Interviewer: The target is a head-tail adaptor protein from the Terrabacteria group: MFPSSPNIRLTLLKITLVKDEIGNQGYGFISKKEVIGISKSVTSKEYYESKKNEYKVDMALKVQSFLYDGSKYAIIDDLIYQIERTYLQGQFLELYLMEIKMKVSDIHGYIE

The starting design is a 74-residue minibinder: SMTEEEIYEEIKRIYNEYRDSLEELKKSGGATKEDYKRAFREYLRRMLELYERAKEQGRLEVFLILAMRFALQN

Predicted structure:
């Protein structure tokens, strides 16, 4: 860990829709990928864009571009976030995250 | 198994070769947007390959920290 930089550990998560035993929509595990990122603030432009598109940004961070695999979800500190928006800035990809109600225990076949 | 120094040097080498590719495209005079995208995708591929090698060797955390450090400085 860098002594002078805050690093955020996150797990990029790919899941698919499945039906559970009683016919309800559920989630099936596909893959996970451990990465590291750095926190960033949400600018006024990004805030207004989220309001215009009717989603909430709970966290913004950036990862190196080579790490991103198109995942729609991320796990940070045991909470699941939906990746609402990505934005490429050179070697970094900005991720804009909204926390969702899903728990890791809700994902069928999840492998730690 | 790669040491920390070897991992950092490989990160540096992959980046420098990418930068060299960009310079050659610039010099060619006829490079297209697609040519630049291809060079960038090759850089991403090589970095992902190094990620997998580091992971297989139990060095993933070291790799992630060093790659981030390098990117912030360059």
């Amino acid at each position: 860990m860098f002594p002078s930089s805050p690093n955020i550990r996150l797990t990029l998560l790919k899941i698919t829709l499945v039906k559970d035993e009683i016919g309800n929509q559920g989630y099936g595990f596909i893959s996970k990928k451990e990465v590291i990122g750095i926190s960033k603030s949400v600018t006024s432009k990004e805030y207004y864009e989220s309001k215009k598109n009717e989603y909430k940004v709970d966290m913004a961070l950036k990862v190196q571009s080579f790490l991103y695999d198109g995942s729609k979800y991320a796990i940070i500190d045991d909470l699941i976030y939906q990746i609402e928006r990505t934005y490429l800035q050179g070697q970094f990809l900005e991720l804009y995250l909204m926390e969702i109600k899903m728990k890791v225990s809700d994902i069928h076949g999840y492998i730690e | 198994s790669m040491t920390e120094e070897e991992i950092y040097e490989e990160i540096k080498r992959i980046y420098n070769e990418y930068r060299d590719s960009l310079e050659e495209l610039k010099k060619s005079g006829g490079a297209t947007k697609e040519d630049y995208k291809r060079a960038f995708r090759e850089y991403l591929r090589r970095m992902l390959e190094l990620y997998e090698r580091a992971k297989e060797q139990g060095r993933l955390e070291v790799f992630l920290i060093l790659a981030m450090r390098f990117a912030l400085q360059n």

Where do they meet?

Designer: Mainly along the binder's second and third helices. They cover the target's hydrophobic Val35, Ile36, Ile38, Phe66, Leu67 and Phe92, among its polar Arg9, Lys33, Gln64, Ser65 and Gln91. All structures and outcomes here are predictions, and real binding may differ.

Interviewer: What about mutating the binder's leucine 48 to valine and phenylalanine 63 to tyrosine?

Designer: Leu48 grazes the target's Lys33 and Phe66, and Phe63 rests against that same ring. The calculation strongly disfavors the pair, finding no reliable pose. The added hydroxyl may suit this greasy contact poorly.

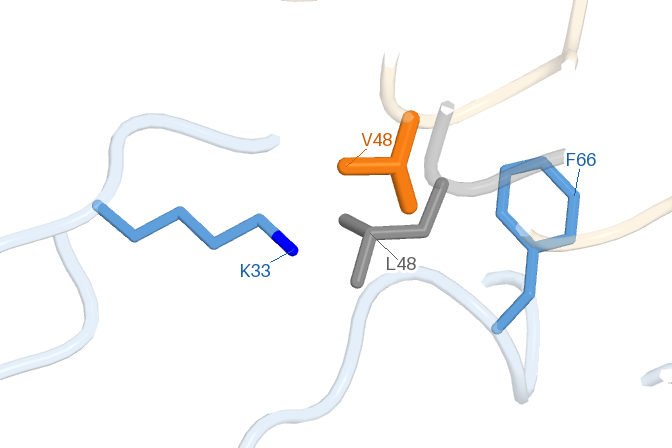
Leucine 48 to valine near target Lys33 and Phe66, with the old side chain gray, the new orange and target residues blue. Here and below, any dashes link polar atoms that lie close in one sampled model; the text goes by what most predictions agree on, which may be fewer bonds.

Interviewer: Alanine 67 to tyrosine, with arginine 69 to isoleucine?

Designer: In helix three, Ala67 touches target Phe66 and makes a backbone hydrogen bond to target Gln64; Arg69 has no steady partner. Predicted binding is much weaker, with no convincing placement. Tyrosine probably lacks room.

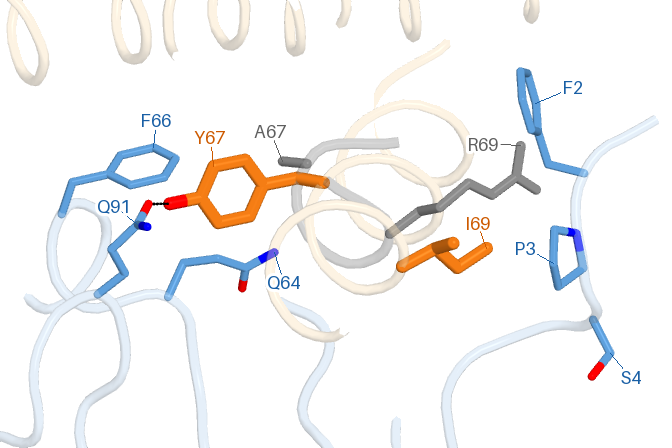
Alanine 67 to tyrosine and arginine 69 to isoleucine, near target Phe2, Gln64 and Phe66.

Interviewer: Leucine 64 to phenylalanine and isoleucine 65 to glutamate?

Designer: Leu64 nestles against the target's Val35, Ile36 and Leu67, and Ile65 against its Phe2. This step is heavily disfavored, leaving the pose uncertain. Either extra bulk or charge could disturb these hydrophobic contacts.

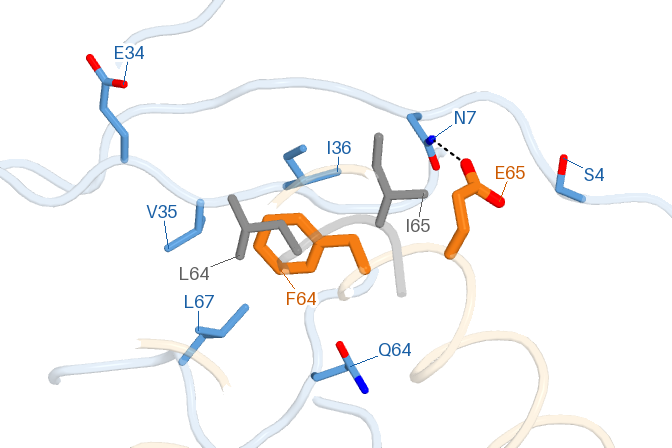
Leucine 64 to phenylalanine and isoleucine 65 to glutamate, near target Val35, Ile36 and Leu67.

Interviewer: Alanine 67 to serine, with alanine 71 to glycine?

Designer: Both alanines meet the target's Gln64; Ala67 also touches its Phe66, and Ala71 its Phe92. The variant is predicted to bind more weakly. Serine keeps its contacts while glycine hardly reaches the target, suggesting lost packing or a floppier helix.

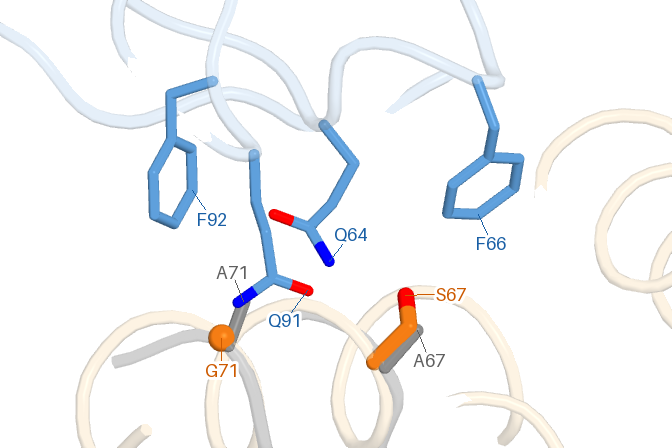
Alanine 67 to serine and alanine 71 to glycine, near target Gln64, Phe66 and Phe92.

Interviewer: Isoleucine 65 to tryptophan and alanine 71 to glutamine?

Designer: Ile65 leans on the target's Phe2, Ala71 on its Gln64 and Phe92. The calculation strongly disfavors this, and no dependable pose emerges. Both replacements are larger, so crowding is plausible.

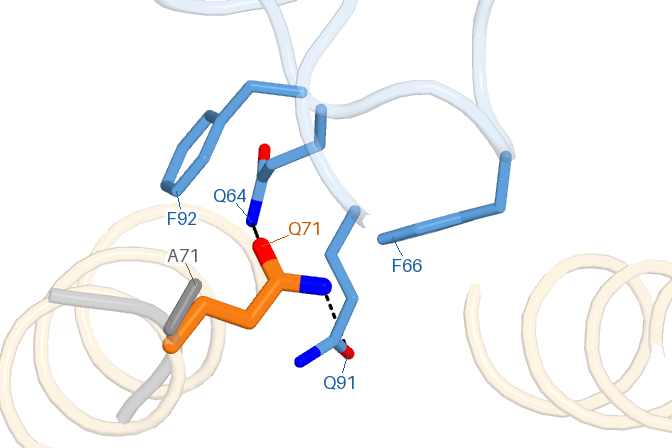
Alanine 71 to glutamine, near target Gln64, Gln91 and Phe92.

Interviewer: Methionine 68 to leucine and alanine 71 to valine?

Designer: Met68 spans the target's Ile36, Gly37, Ile38 and Phe92, a helical turn from the binder's Ala71. The pair is favored by the calculation and becomes the incumbent. Leu68 keeps target Ile38, Phe92 and a backbone bond to Gln64. Target Gln91 gains packing from the binder's Val71 and Tyr43 while losing it from Tyr15. Compact, branched hydrophobics may fit more snugly.

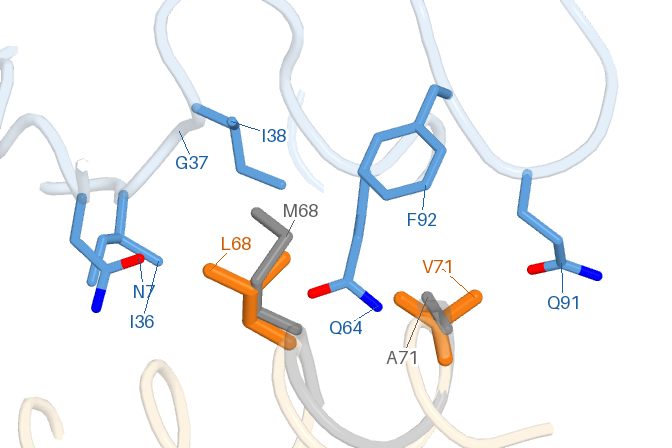
Methionine 68 to leucine and alanine 71 to valine, near target Ile38, Gln91 and Phe92.

Interviewer: Leucine 44 to methionine, with tyrosine 51 to arginine?

Designer: In helix two, Leu44 contacts the target's Ser65 and Phe66; Tyr51 lies against its Lys33 and Leu67 and hydrogen-bonds to its Glu34 backbone. Much weaker binding is predicted, without a trustworthy pose. Arginine may repel that lysine.

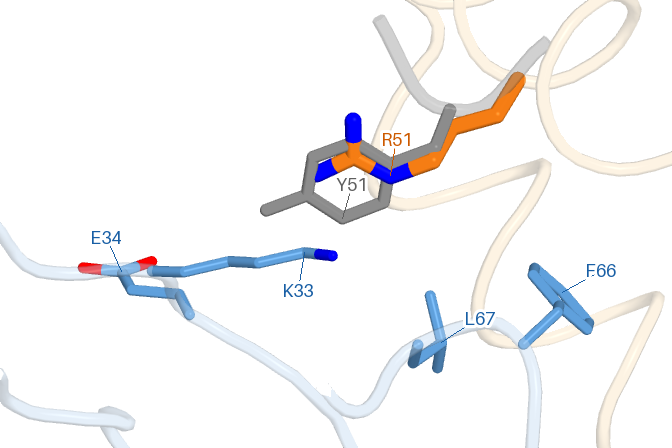
Tyrosine 51 to arginine, near target Lys33, Glu34 and Leu67.

Interviewer: Arginine 41 to alanine, glutamate 61 to aspartate, phenylalanine 63 to methionine and alanine 67 to serine?

Designer: Arg41 has no steady contact, Glu61 forms a salt bridge with target Arg9, and the other two touch target Phe66. This variant is predicted to bind more tightly and takes over as incumbent. Those contacts persist, Ser67 adds a hydrogen bond to target Gln64, and binder Tyr51 gains target Phe66, though binder Val71 leaves target Gln64. No single mutation can claim the credit.

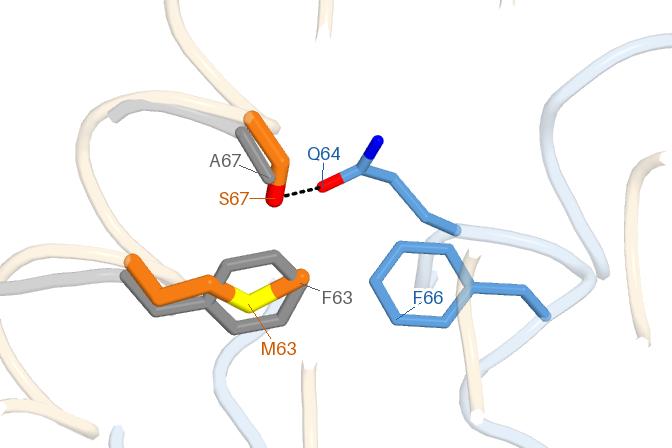
Alanine 67 to serine and phenylalanine 63 to methionine, near target Gln64 and Phe66.

Interviewer: Tyrosine 15 to methionine and tyrosine 43 to lysine?

Designer: Tyr15 brushes target Gln91, while Tyr43 presses against it and hydrogen-bonds to it. The step is strongly disfavored. Both replacements only skim that glutamine, and other packing against target Ser65 and Phe66 thins. The binder's Tyr43 probably anchors this edge.

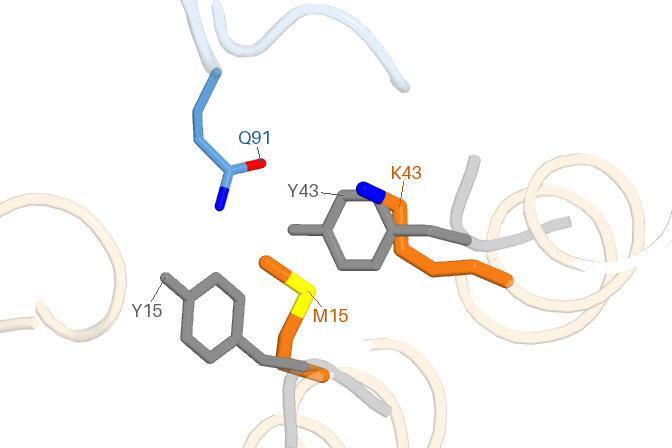
Tyrosine 43 to lysine and tyrosine 15 to methionine, near target Gln91.

Interviewer: Leucine 64 to phenylalanine, now with valine 71 to threonine?

Designer: Leu64 covers the target's Val35, Ile36 and Leu67, and Val71 its Gln91 and Phe92. Predicted binding falls sharply, and the pose is unresolved. Both variants with this phenylalanine fare badly, hinting at limited space, though threonine's polarity could contribute.

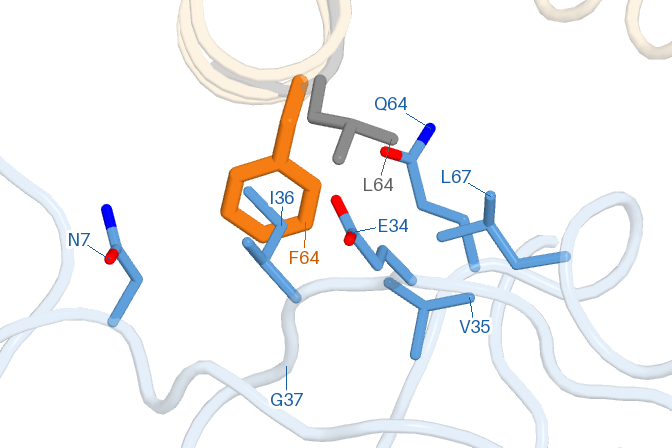
Leucine 64 to phenylalanine, laid onto the earlier pose near target Val35, Ile36 and Leu67.

Interviewer: Glutamate 9 to glutamine, with tyrosine 51 to arginine?

Designer: Glu9 lacks a steady contact; Tyr51 meets the target's Lys33, Glu34, Phe66 and Leu67. The calculation heavily disfavors this. Arg51 retains the backbone bond but loses target Leu67 and brings positive charge close to target Lys33, making repulsion a likely cause. Binder Leu72 also loses target Ile38.

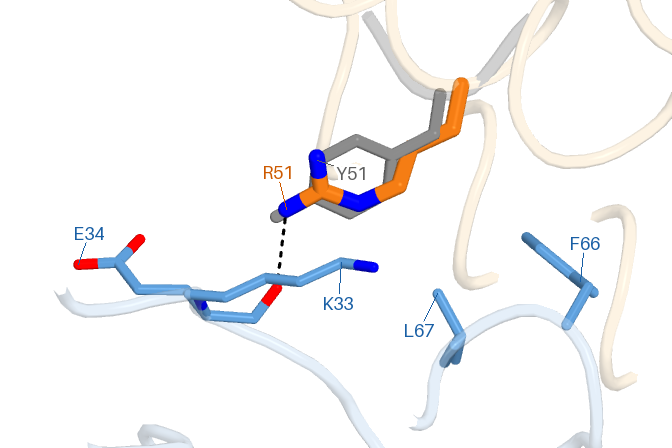
Tyrosine 51 to arginine, near target Lys33, Glu34, Phe66 and Leu67.

Interviewer: Methionine 63 to glutamine, isoleucine 65 to methionine, leucine 68 to isoleucine and leucine 72 to valine?

Designer: Met63 touches the target's Phe66, Ile65 grazes its Arg9 and Ile36, and both leucines cover its Ile38 and Phe92. The variant is predicted to bind far more weakly, with no settled pose. Added polarity and beta-branching may spoil helix three's fit.

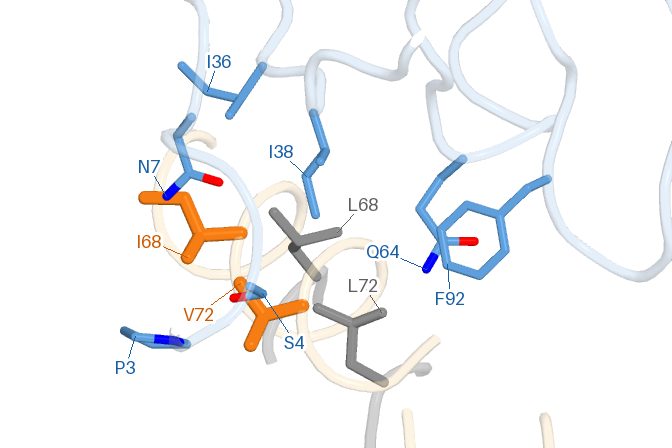
Leucine 68 to isoleucine and leucine 72 to valine, near target Ile36, Ile38 and Phe92.

Interviewer: Leucine 44 to asparagine and leucine 48 to alanine?

Designer: Leu44 sits against the target's Ser65 and Phe66; Leu48 just reaches its Lys33 and Phe66. The calculation favors this pair, making it the incumbent. Asn44 keeps the packing and adds hydrogen bonds to target Ser65 and the Phe66 backbone, plausibly satisfying polar groups that leucine cannot. Ala48 grazes target Phe66, which binder Tyr51 releases.

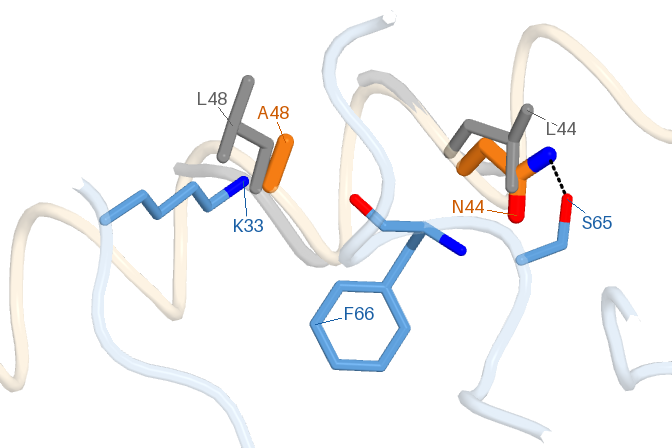
Leucine 44 to asparagine and leucine 48 to alanine, near target Lys33, Ser65 and Phe66.

Interviewer: Tyrosine 15 to phenylalanine, phenylalanine 40 to aspartate, tyrosine 51 to arginine and arginine 69 to glutamate?

Designer: Tyr15 skims the target's Gln91, Phe40 covers its Ser65, Leu88 and Gln91, Tyr51 its Lys33 and Leu67, and Arg69 its Phe2. Far weaker binding is expected, and no credible pose appears. Trading two interface rings for charges probably costs packing.

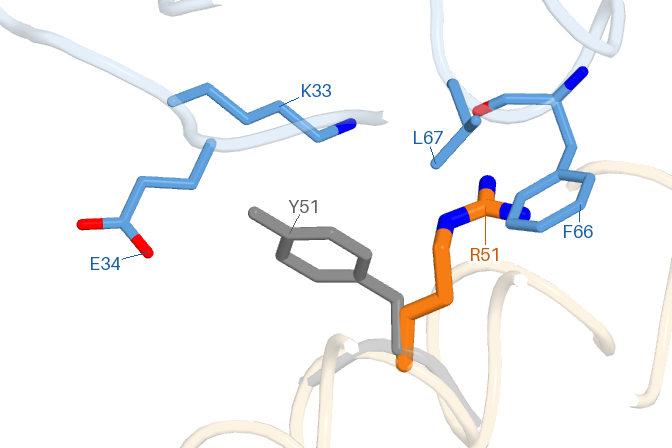
Tyrosine 51 to arginine, laid onto the earlier pose near target Lys33 and Leu67.

Interviewer: Asparagine 44 to threonine, with tyrosine 51 to arginine?

Designer: Asn44 hydrogen-bonds to the target's Ser65 and Phe66, Tyr51 to its Glu34. This is strongly disfavored, with placement uncertain. Threonine may miss asparagine's bonds, compounding the suspected repulsion from arginine.

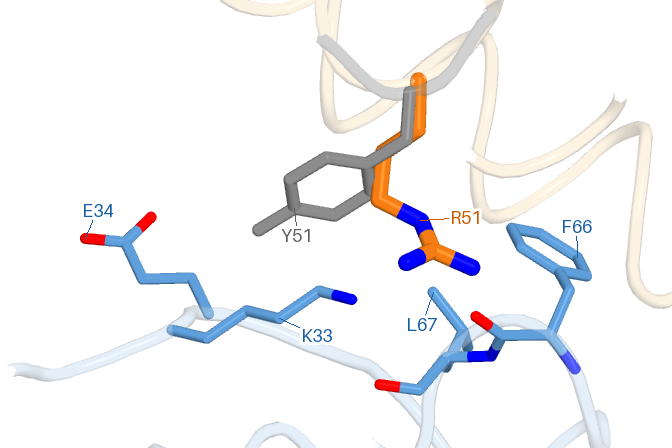
Tyrosine 51 to arginine, overlaid on the earlier pose beside target Lys33 and Glu34.

Interviewer: Asparagine 44 to histidine and serine 67 to histidine?

Designer: Both touch the target's Phe66, and they hydrogen-bond to its Ser65 and Gln64 respectively. Predicted binding weakens greatly, leaving no clear pose. The rings may be too bulky here.

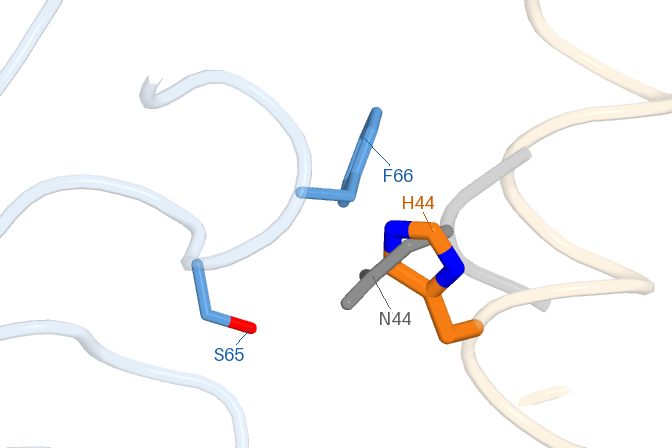
Asparagine 44 to histidine, near target Ser65 and Phe66.

Interviewer: Phenylalanine 40 to aspartate, leucine 60 to valine, aspartate 61 to leucine and serine 67 to aspartate?

Designer: Phe40 covers the target's Ser65, Leu88 and Gln91, Leu60 brushes its Glu34, Asp61 pairs with its Arg9, and Ser67 meets its Gln64 and Phe66. The calculation strongly disfavors the set. Asp40 disengages, Leu61 trades the salt bridge for packing, and Asp67 keeps only a hydrogen bond to target Gln64. Binder Asn44 also loses target Ser65. These losses probably add up.

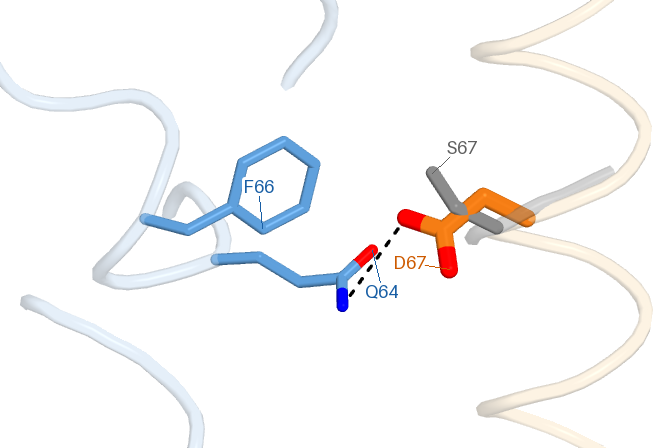
Serine 67 to aspartate, near target Gln64 and Phe66.

Interviewer: Serine 67 to alanine and arginine 69 to glutamate?

Designer: Ser67 contacts the target's Gln64 and Phe66, and Arg69 its Phe2. Predicted binding is essentially unchanged, so the incumbent stays. Ala67 keeps the packing and backbone bond, while Glu69 has no steady partner. Serine's extra bond and arginine's contact both seem dispensable.

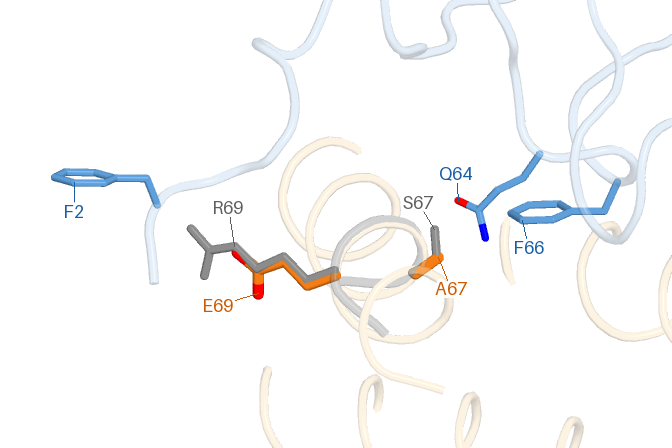
Serine 67 to alanine and arginine 69 to glutamate, near target Phe2, Gln64 and Phe66.

Interviewer: Which design comes out best?

Designer: The incumbent carrying Ala41, Asn44, Ala48, Asp61, Met63, Ser67, Leu68 and Val71. It has a confidently modelled interface and is predicted to bind far more tightly than the start: SMTEEEIYEEIKRIYNEYRDSLEELKKSGGATKEDYKRAFAEYNRRMAELYERAKEQGRLDVMLILSLRFVLQN

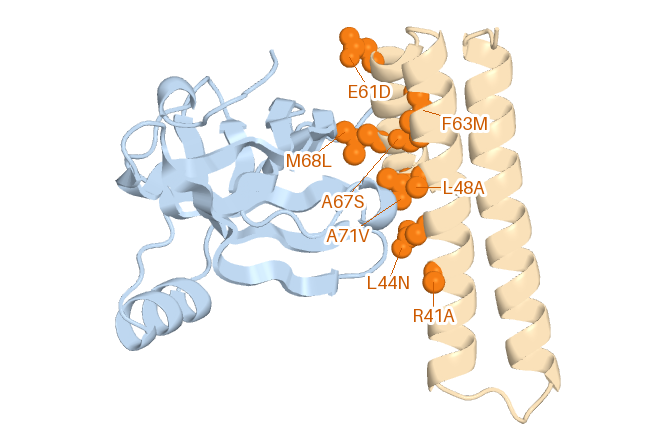
The final complex, target pale blue and binder pale orange, with side chains that differ from the start as orange spheres.

Interviewer: What does this target want from a binder?

Designer: The predictions favor an aliphatic face on helix three: leucines at 64, 68 and 72 and valine at 71, over the target's Val35, Ile36, Ile38 and Phe92. Against target Phe66, they favor methionines at 47 and 63 and a small serine or alanine at 67.

Around that core, they favor asparagine at 44 bonding to the target's Ser65 and Phe66 backbone, an acid at 61 for its Arg9, phenylalanine at 40 and tyrosine at 43 for its Gln91, and tyrosine at 51 beside its Lys33.

They disfavor arginine at binder position 51, charges at 40 and 43, rings at 64 and 67, and glycine or polar residues at 71. Since every step combines mutations, each of these preferences remains an inference.